# Side-chain recognition between a minibinder and a DUF3145 family protein

The target is a DUF3145 family protein from an Actinomycetota bacterium.

Target sequence: MRLANPGAAMKTLPVVGYGQAHGYLCIHSAPRVMAKNIEWSLDEALGHPCNLKWSLQSLNPGGLRCELTWNGPIGTSSRLASALRGWHYLIFELHEVATQGGEDVMYMHTPELGLFHSTVGPHGDLLINENQIKRVLQENLSTSKIVEELENFVGKTWDNALEPFRLGREKSLAATDKLSV

Starting binder: DSEEEEKKYKRANEVFDEFKEAFREAKEEGDEEEIEKLKDQFLHFLKQLNPSLYAEFYKMFQELL

Computed backbone of the complex, before any changes:
Amino acid sequence: MRLANPGAAMKTLPVVGYGQAHGYLCIHSAPRVMAKNIEWSLDEALGHPCNLKWSLQSLNPGGLRCELTWNGPIGTSSRLASALRGWHYLIFELHEVATQGGEDVMYMHTPELGLFHSTVGPHGDLLINENQIKRVLQENLSTSKIVEELENFVGKTWDNALEPFRLGREKSLAATDKLSV
Amino acid sequence: DSEEEEKKYKRANEVFDEFKEAFREAKEEGDEEEIEKLKDQFLHFLKQLNPSLYAEFYKMFQELL
């Protein structure tokens, strides 16, 4: 399951300005030696300091994690994904919620799987390019390979890889809520 | 220009300082797998530098090994 809606509070914000969006980035794992360089790259992509708060990623010893929310023009997620794509060790997910009438954009990345990118429809359904389907049908693949390709089109393989990190985050957030009075 | 070059040097030095500390800790623990990961991560960073900075920080990297 993709992160339950980390932007629930973001969706309550008034929609202002045409062509604007808000978004959420979660870096689940980054090498500690790269944290400053990643932050500098994100600052440049955003056009202002992001002031990341890094913490230890218990699921990947020696790794750091962080989260970032932002408001800005539609397409900011593309710049962020481009900034992060060169760091092959990163585990991250990125979601851009378009303002009224637009489509959301989602990215997921792991070192083993690479970058997943898709548009998300208004009900949370991933949109699949017709030509991808046609290619798979024309390639004379085994049944198991066809299933594998279809699962990749919907990001299932990335969702499976990210699930432990998503569950760990949810447990951490739940524990914090219990400690508050 | 010289301000931009100074900025690039400072940033490279900050990354090298992070590498040095992580490398020292990995050596103290005898964690050979982490040592190799750190080397690869730092070399990946070096390839993004201009030739002058690459040469300088690669030499510093080798002296640390």

All structures and binding changes described here are computed predictions, not measurements.

## 1. E21K

E21K, in the binder's first helix, leaves predicted binding essentially unchanged. Glu21 only grazes the target's Arg32, and lysine makes no lasting contact. The position appears too peripheral for a charge reversal to matter, and the starting design remains the running best.

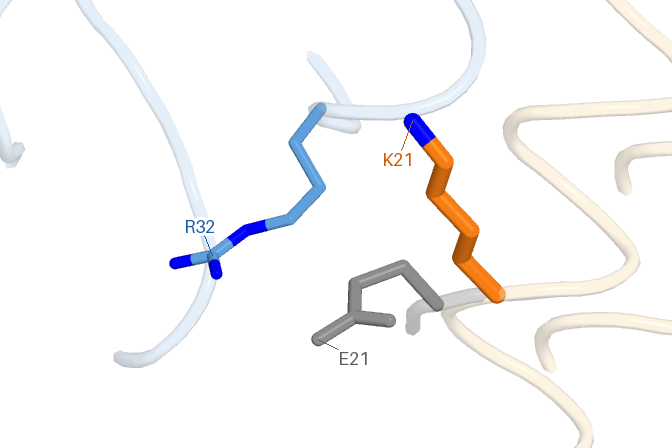
E21K beside target Arg32, with the old side chain gray, the new one orange and the target's residues blue. In every panel, a dashed line is a polar contact in that particular model; the text counts only contacts that most of the models share.

## 2. E18K and A22P

Pairing E18K with A22P in the first helix brings a predicted loss. Glu18 lies against the target's Val33 and forms a salt bridge with its Lys36; lysine gives up the bridge and hardly reaches Val33. Pro22 does pack against Val33, but the binder's Glu14 and Glu25 lose their salt bridges too. Either charge repulsion or proline's disturbance of the helix could be responsible.

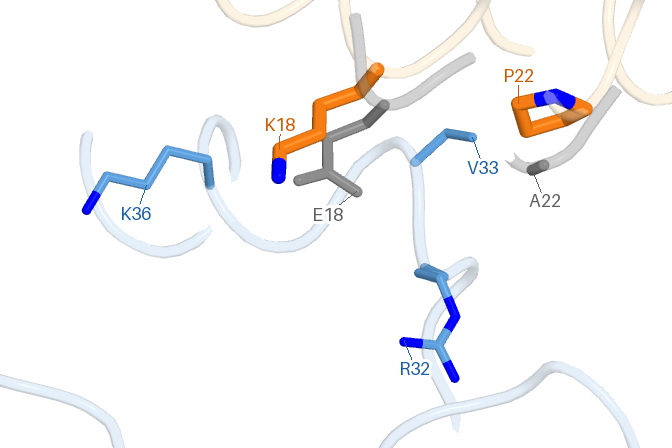
E18K and A22P with target Arg32, Val33 and Lys36.

## 3. E18P and F45G

The variant carrying E18P and, in the second helix, F45G also shows a predicted loss. Proline cannot pair with the target's Lys36, while glycine removes the ring that rests on the target's Met34 and Asn37. Both new residues are poor helix formers, so lost contacts and a less stable backbone may each contribute.

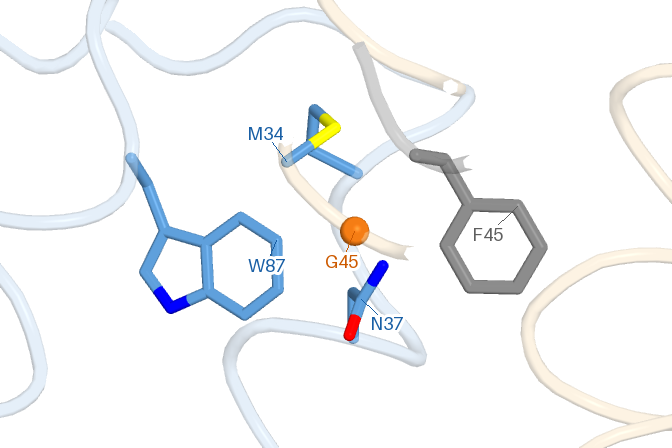
F45G with target Met34, Asn37 and Trp87.

## 4. R11I

A predicted loss follows R11I in the first helix. Arg11 lies against the target's Trp40 and forms a salt bridge with its Glu44, whereas the isoleucine variant cannot be placed reliably on the target. A short, branched hydrocarbon presumably cannot replace a side chain that offers both a flat packing surface and a charge.

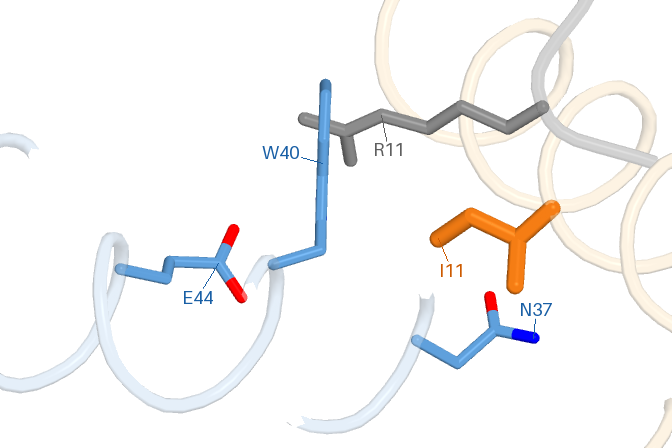
R11I with target Asn37, Trp40 and Glu44.

## 5. R11G and F45Y

Together, R11G and F45Y produce a predicted loss. Glycine strips away the side chain that meets the target's Trp40 and Glu44, and tyrosine adds a hydroxyl to the ring beside its Met34 and Asn37. No dependable binding geometry emerges. Removing arginine may be explanation enough, given R11I, so tyrosine's own effect remains unknown.

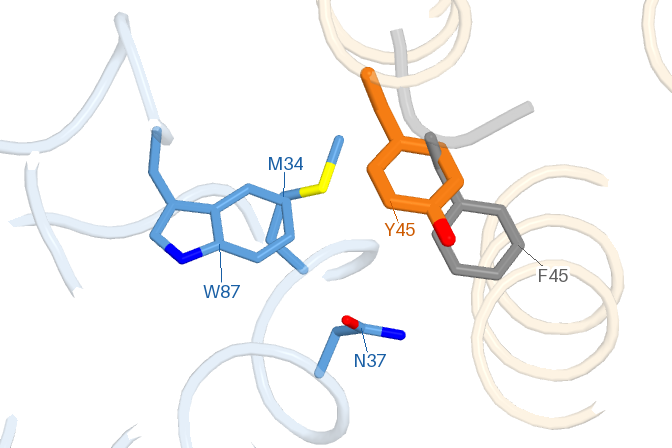
F45Y with target Met34, Asn37 and Trp87.

## 6. A22Y and Q48H

A22Y in the first helix and Q48H in the second yield a predicted gain. Ala22 scarcely reaches the target's Arg32 and Val33, but tyrosine packs against both. Where Gln48 only brushes the target's Asn37 and Trp87, histidine rests on Trp87 and hydrogen-bonds to the backbone of neighboring Gly86. The target's Arg32 also switches its salt bridge from the binder's Glu25 to Glu34.

Both rings seem to cover underused surface, although their contributions cannot be separated. This variant becomes the running best.

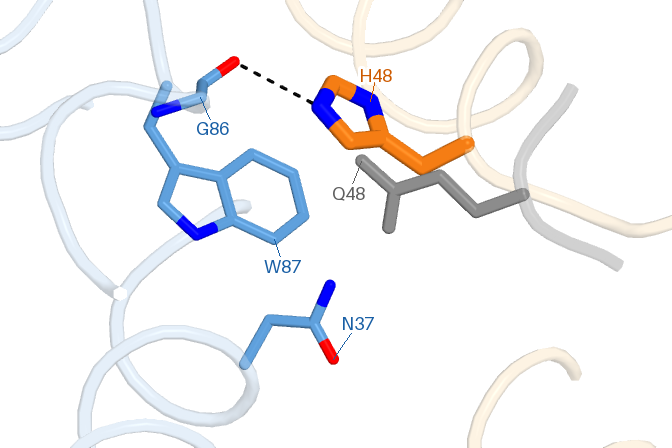
Q48H with target Asn37, Gly86 and Trp87.

## 7. Y22H and E34L

Combining Y22H with E34L, in the second helix, causes a large predicted loss. Both substitutions alter partners of the target's Arg32: histidine offers a smaller, more polar ring than Tyr22, and leucine lacks the charge of Glu34. Weakening both interactions at once is a plausible cause, but the modelled complex is too uncertain to show the new contacts.

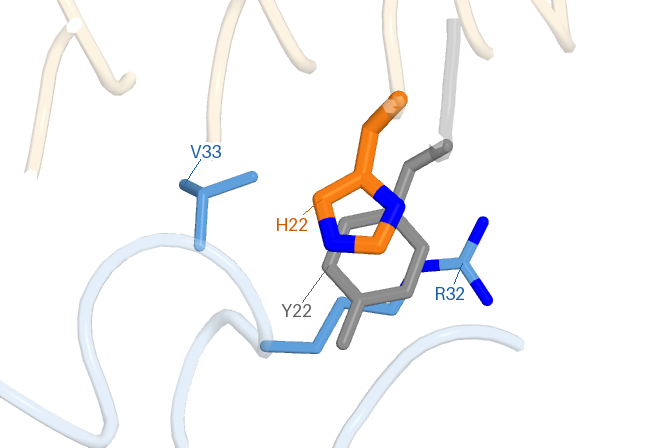
Y22H with target Arg32 and Val33.

## 8. E14L and Q41I

With E14L in the first helix and Q41I in the second, the result is a predicted gain. Leu14 keeps the glutamate's contact with the target's Trp40 but gives up its salt bridge to Lys36. Gln41 touches the target's Pro31 and Tyr89, and isoleucine extends that packing to Val33 and Met34.

This largely nonpolar patch probably suits a hydrocarbon better than an amide, though neither substitution is tested alone. Both enter the running best, even though the binder's Lys37 and His44 lose hydrogen bonds to the target backbone at Pro61 and His88.

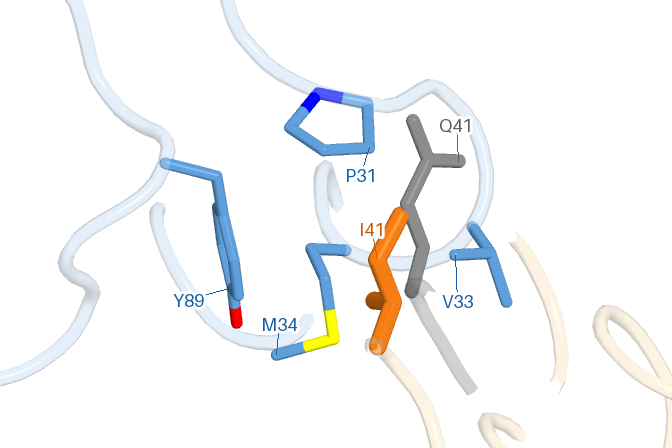
Q41I with target Pro31, Val33, Met34 and Tyr89.

## 9. F45W

F45W registers a predicted loss. Phe45 now sits against the target's Met34, Asn37 and Trp87; tryptophan retains Met34 and Trp87 but loses Asn37. The bulkier indole may fit less well between them.

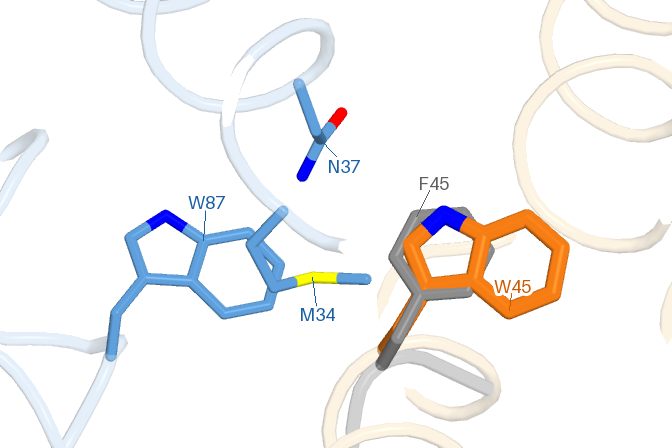
F45W with target Met34, Asn37 and Trp87.

## 10. K37F and I41M

The second-helix substitutions K37F and I41M lead to a large predicted loss. Lys37 only skims the target's Pro61, whereas phenylalanine settles against its Pro31 and Tyr89. Met41 meets the same target residues as isoleucine. The contacts do not explain the loss.

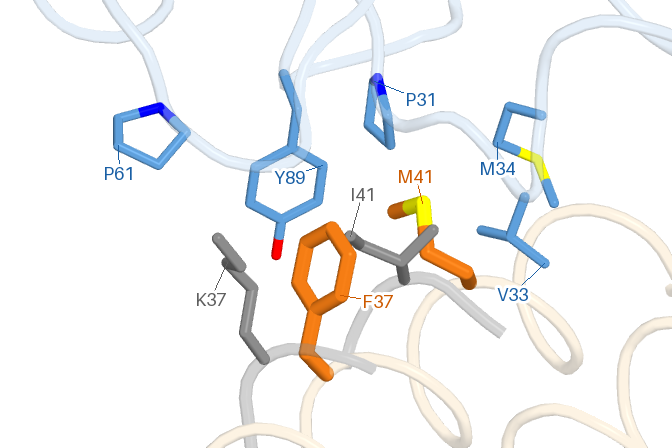
K37F and I41M with target Pro31, Val33, Met34, Pro61 and Tyr89.

## 11. I41F and H48A

I41F together with H48A gives a predicted loss. Compared with isoleucine, Phe41 leaves the target's Pro31 and Tyr89 for Asn37 and Trp87, and the binder's Phe45 loses its hold on target Met34. Ala48 lacks the histidine's contact with Trp87. The new ring may be intruding on Phe45's space, though removing the histidine could matter as much.

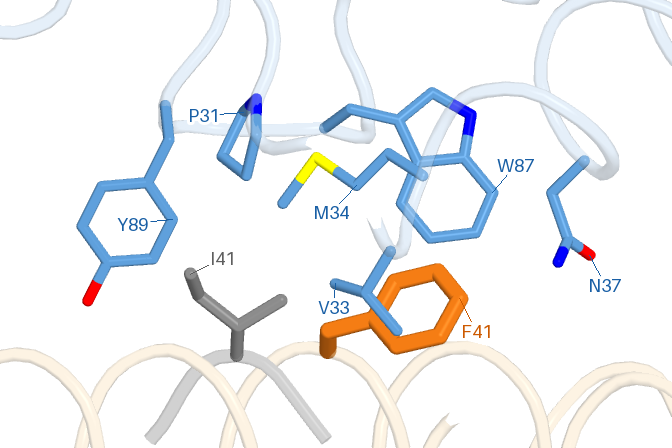
I41F with target Pro31, Val33, Met34, Asn37, Trp87 and Tyr89.

## 12. L14Y

A predicted gain comes from L14Y alone. Leucine touches only the target's Trp40, while tyrosine packs against both Trp40 and Lys36. Its broad ring probably spans these side chains, a helical turn apart, without needing the original salt bridge. Tyr14 joins the running best.

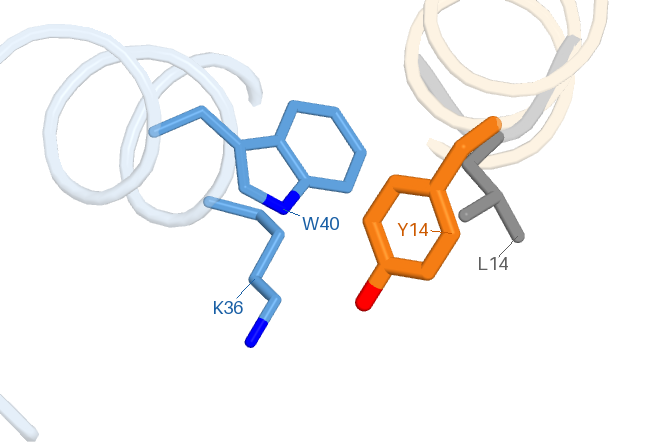
L14Y with target Lys36 and Trp40.

## 13. R11T

R11T incurs a large predicted loss. Threonine has neither the reach nor the charge with which arginine engages the target's Trp40 and Glu44, and the binder's placement becomes uncertain. Even the improved interface appears to depend on Arg11.

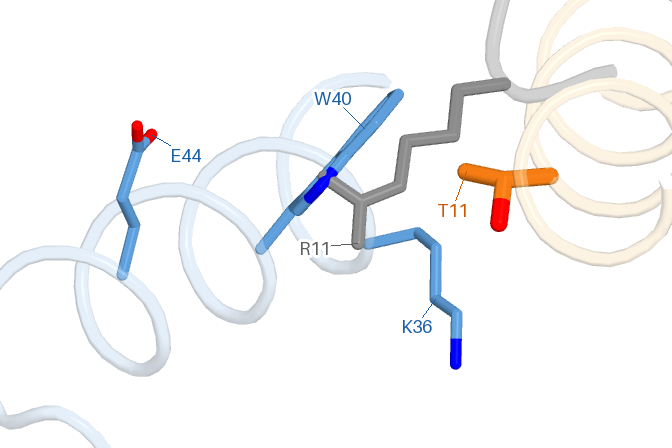
R11T with target Lys36, Trp40 and Glu44.

## 14. F16L

Predicted binding holds about level with F16L. Although it lies in the first helix, position 16 makes no persistent contact with the target as either phenylalanine or leucine. The running best keeps Phe16.

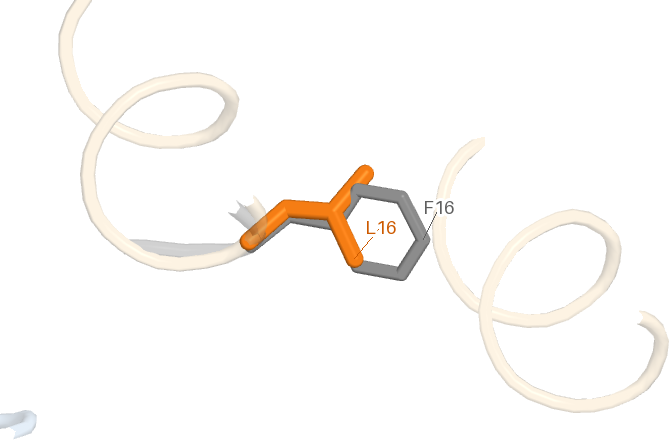
F16L, with no target residue near enough to draw.

## 15. N50T and F57I

N50T in a binder loop and F57I in the third helix make no appreciable predicted difference. Neither position engages the target before or after. The binder's Glu18 slips off the target's Val33 without evident cost, and the pair is not carried forward.

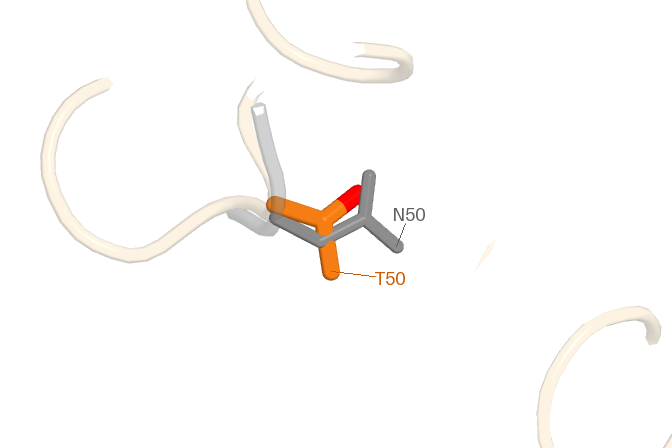
N50T, with no target residue in close range.

## 16. E5F

E5F, early in the first helix, gives neither a predicted gain nor a loss. Glutamate has no stable partner on the target, and phenylalanine finds none, suggesting that an added ring needs a surface within reach. The running best stands.

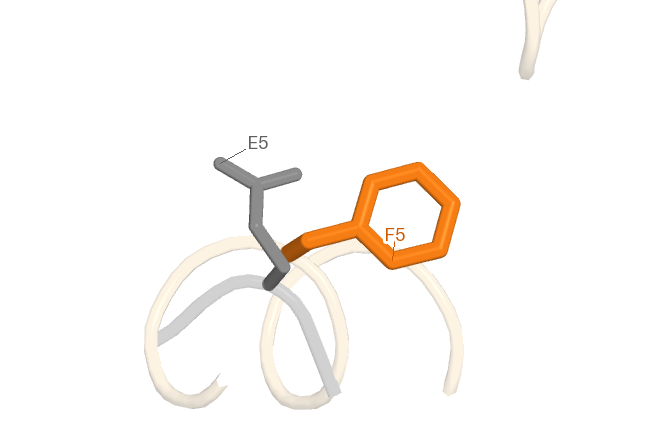
E5F, with no target residue nearby to show.

## 17. R11K

For R11K the outcome is a predicted loss. Lysine preserves the positive charge and the packing against the target's Trp40, yet the salt bridge to Glu44 disappears. Arginine's longer reach and flat guanidinium group probably let it serve both partners at once.

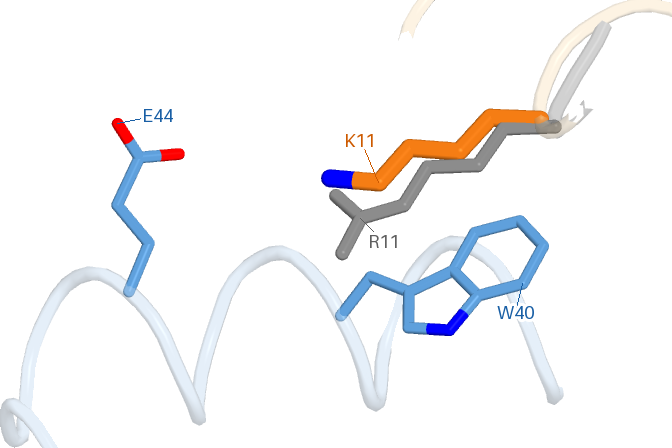
R11K with target Trp40 and Glu44.

## What the target wants from a binder

The best design overall carries E14Y, A22Y, Q41I and Q48H, with a large predicted gain over the start and a confidently modelled interface.

Final binder: DSEEEEKKYKRANYVFDEFKEYFREAKEEGDEEEIEKLKDIFLHFLKHLNPSLYAEFYKMFQELL

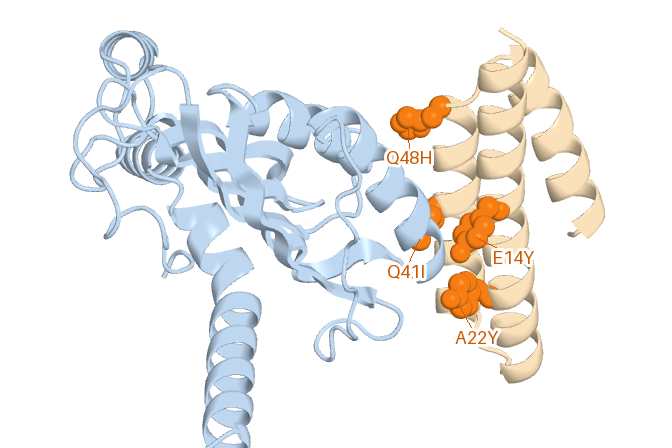
The final complex, with the target pale blue, the binder pale orange and the side chains that differ from the start as orange spheres.

Along the binder's first helix, the predictions favor arginine at position 11, engaging the target's Trp40 and Glu44; every variant that replaces it fares worse. They also favor tyrosine at 14, across the target's Lys36 and Trp40, and at 22, against its Arg32 and Val33. The binder's Val15 adds packing on target Asn37, and Glu18 on target Val33.

On the second helix, the favored set includes isoleucine at 41, against the target's Pro31, Met34 and Tyr89, and phenylalanine at 45, among its Met34, Asn37 and Trp87. Binder Leu38 helps cover target Val33. The binder's His44 and His48 both meet the target's Trp87, and His44 also touches its His88 and hydrogen-bonds to the Gly86 backbone. Support for Tyr22, Ile41 and His48 comes only from paired substitutions.

The predictions discourage tryptophan at 45 and the tested combinations that put proline or glycine into the contacting helices, replace Ile41, or disturb both partners of the target's Arg32. Substitutions away from the interface change little.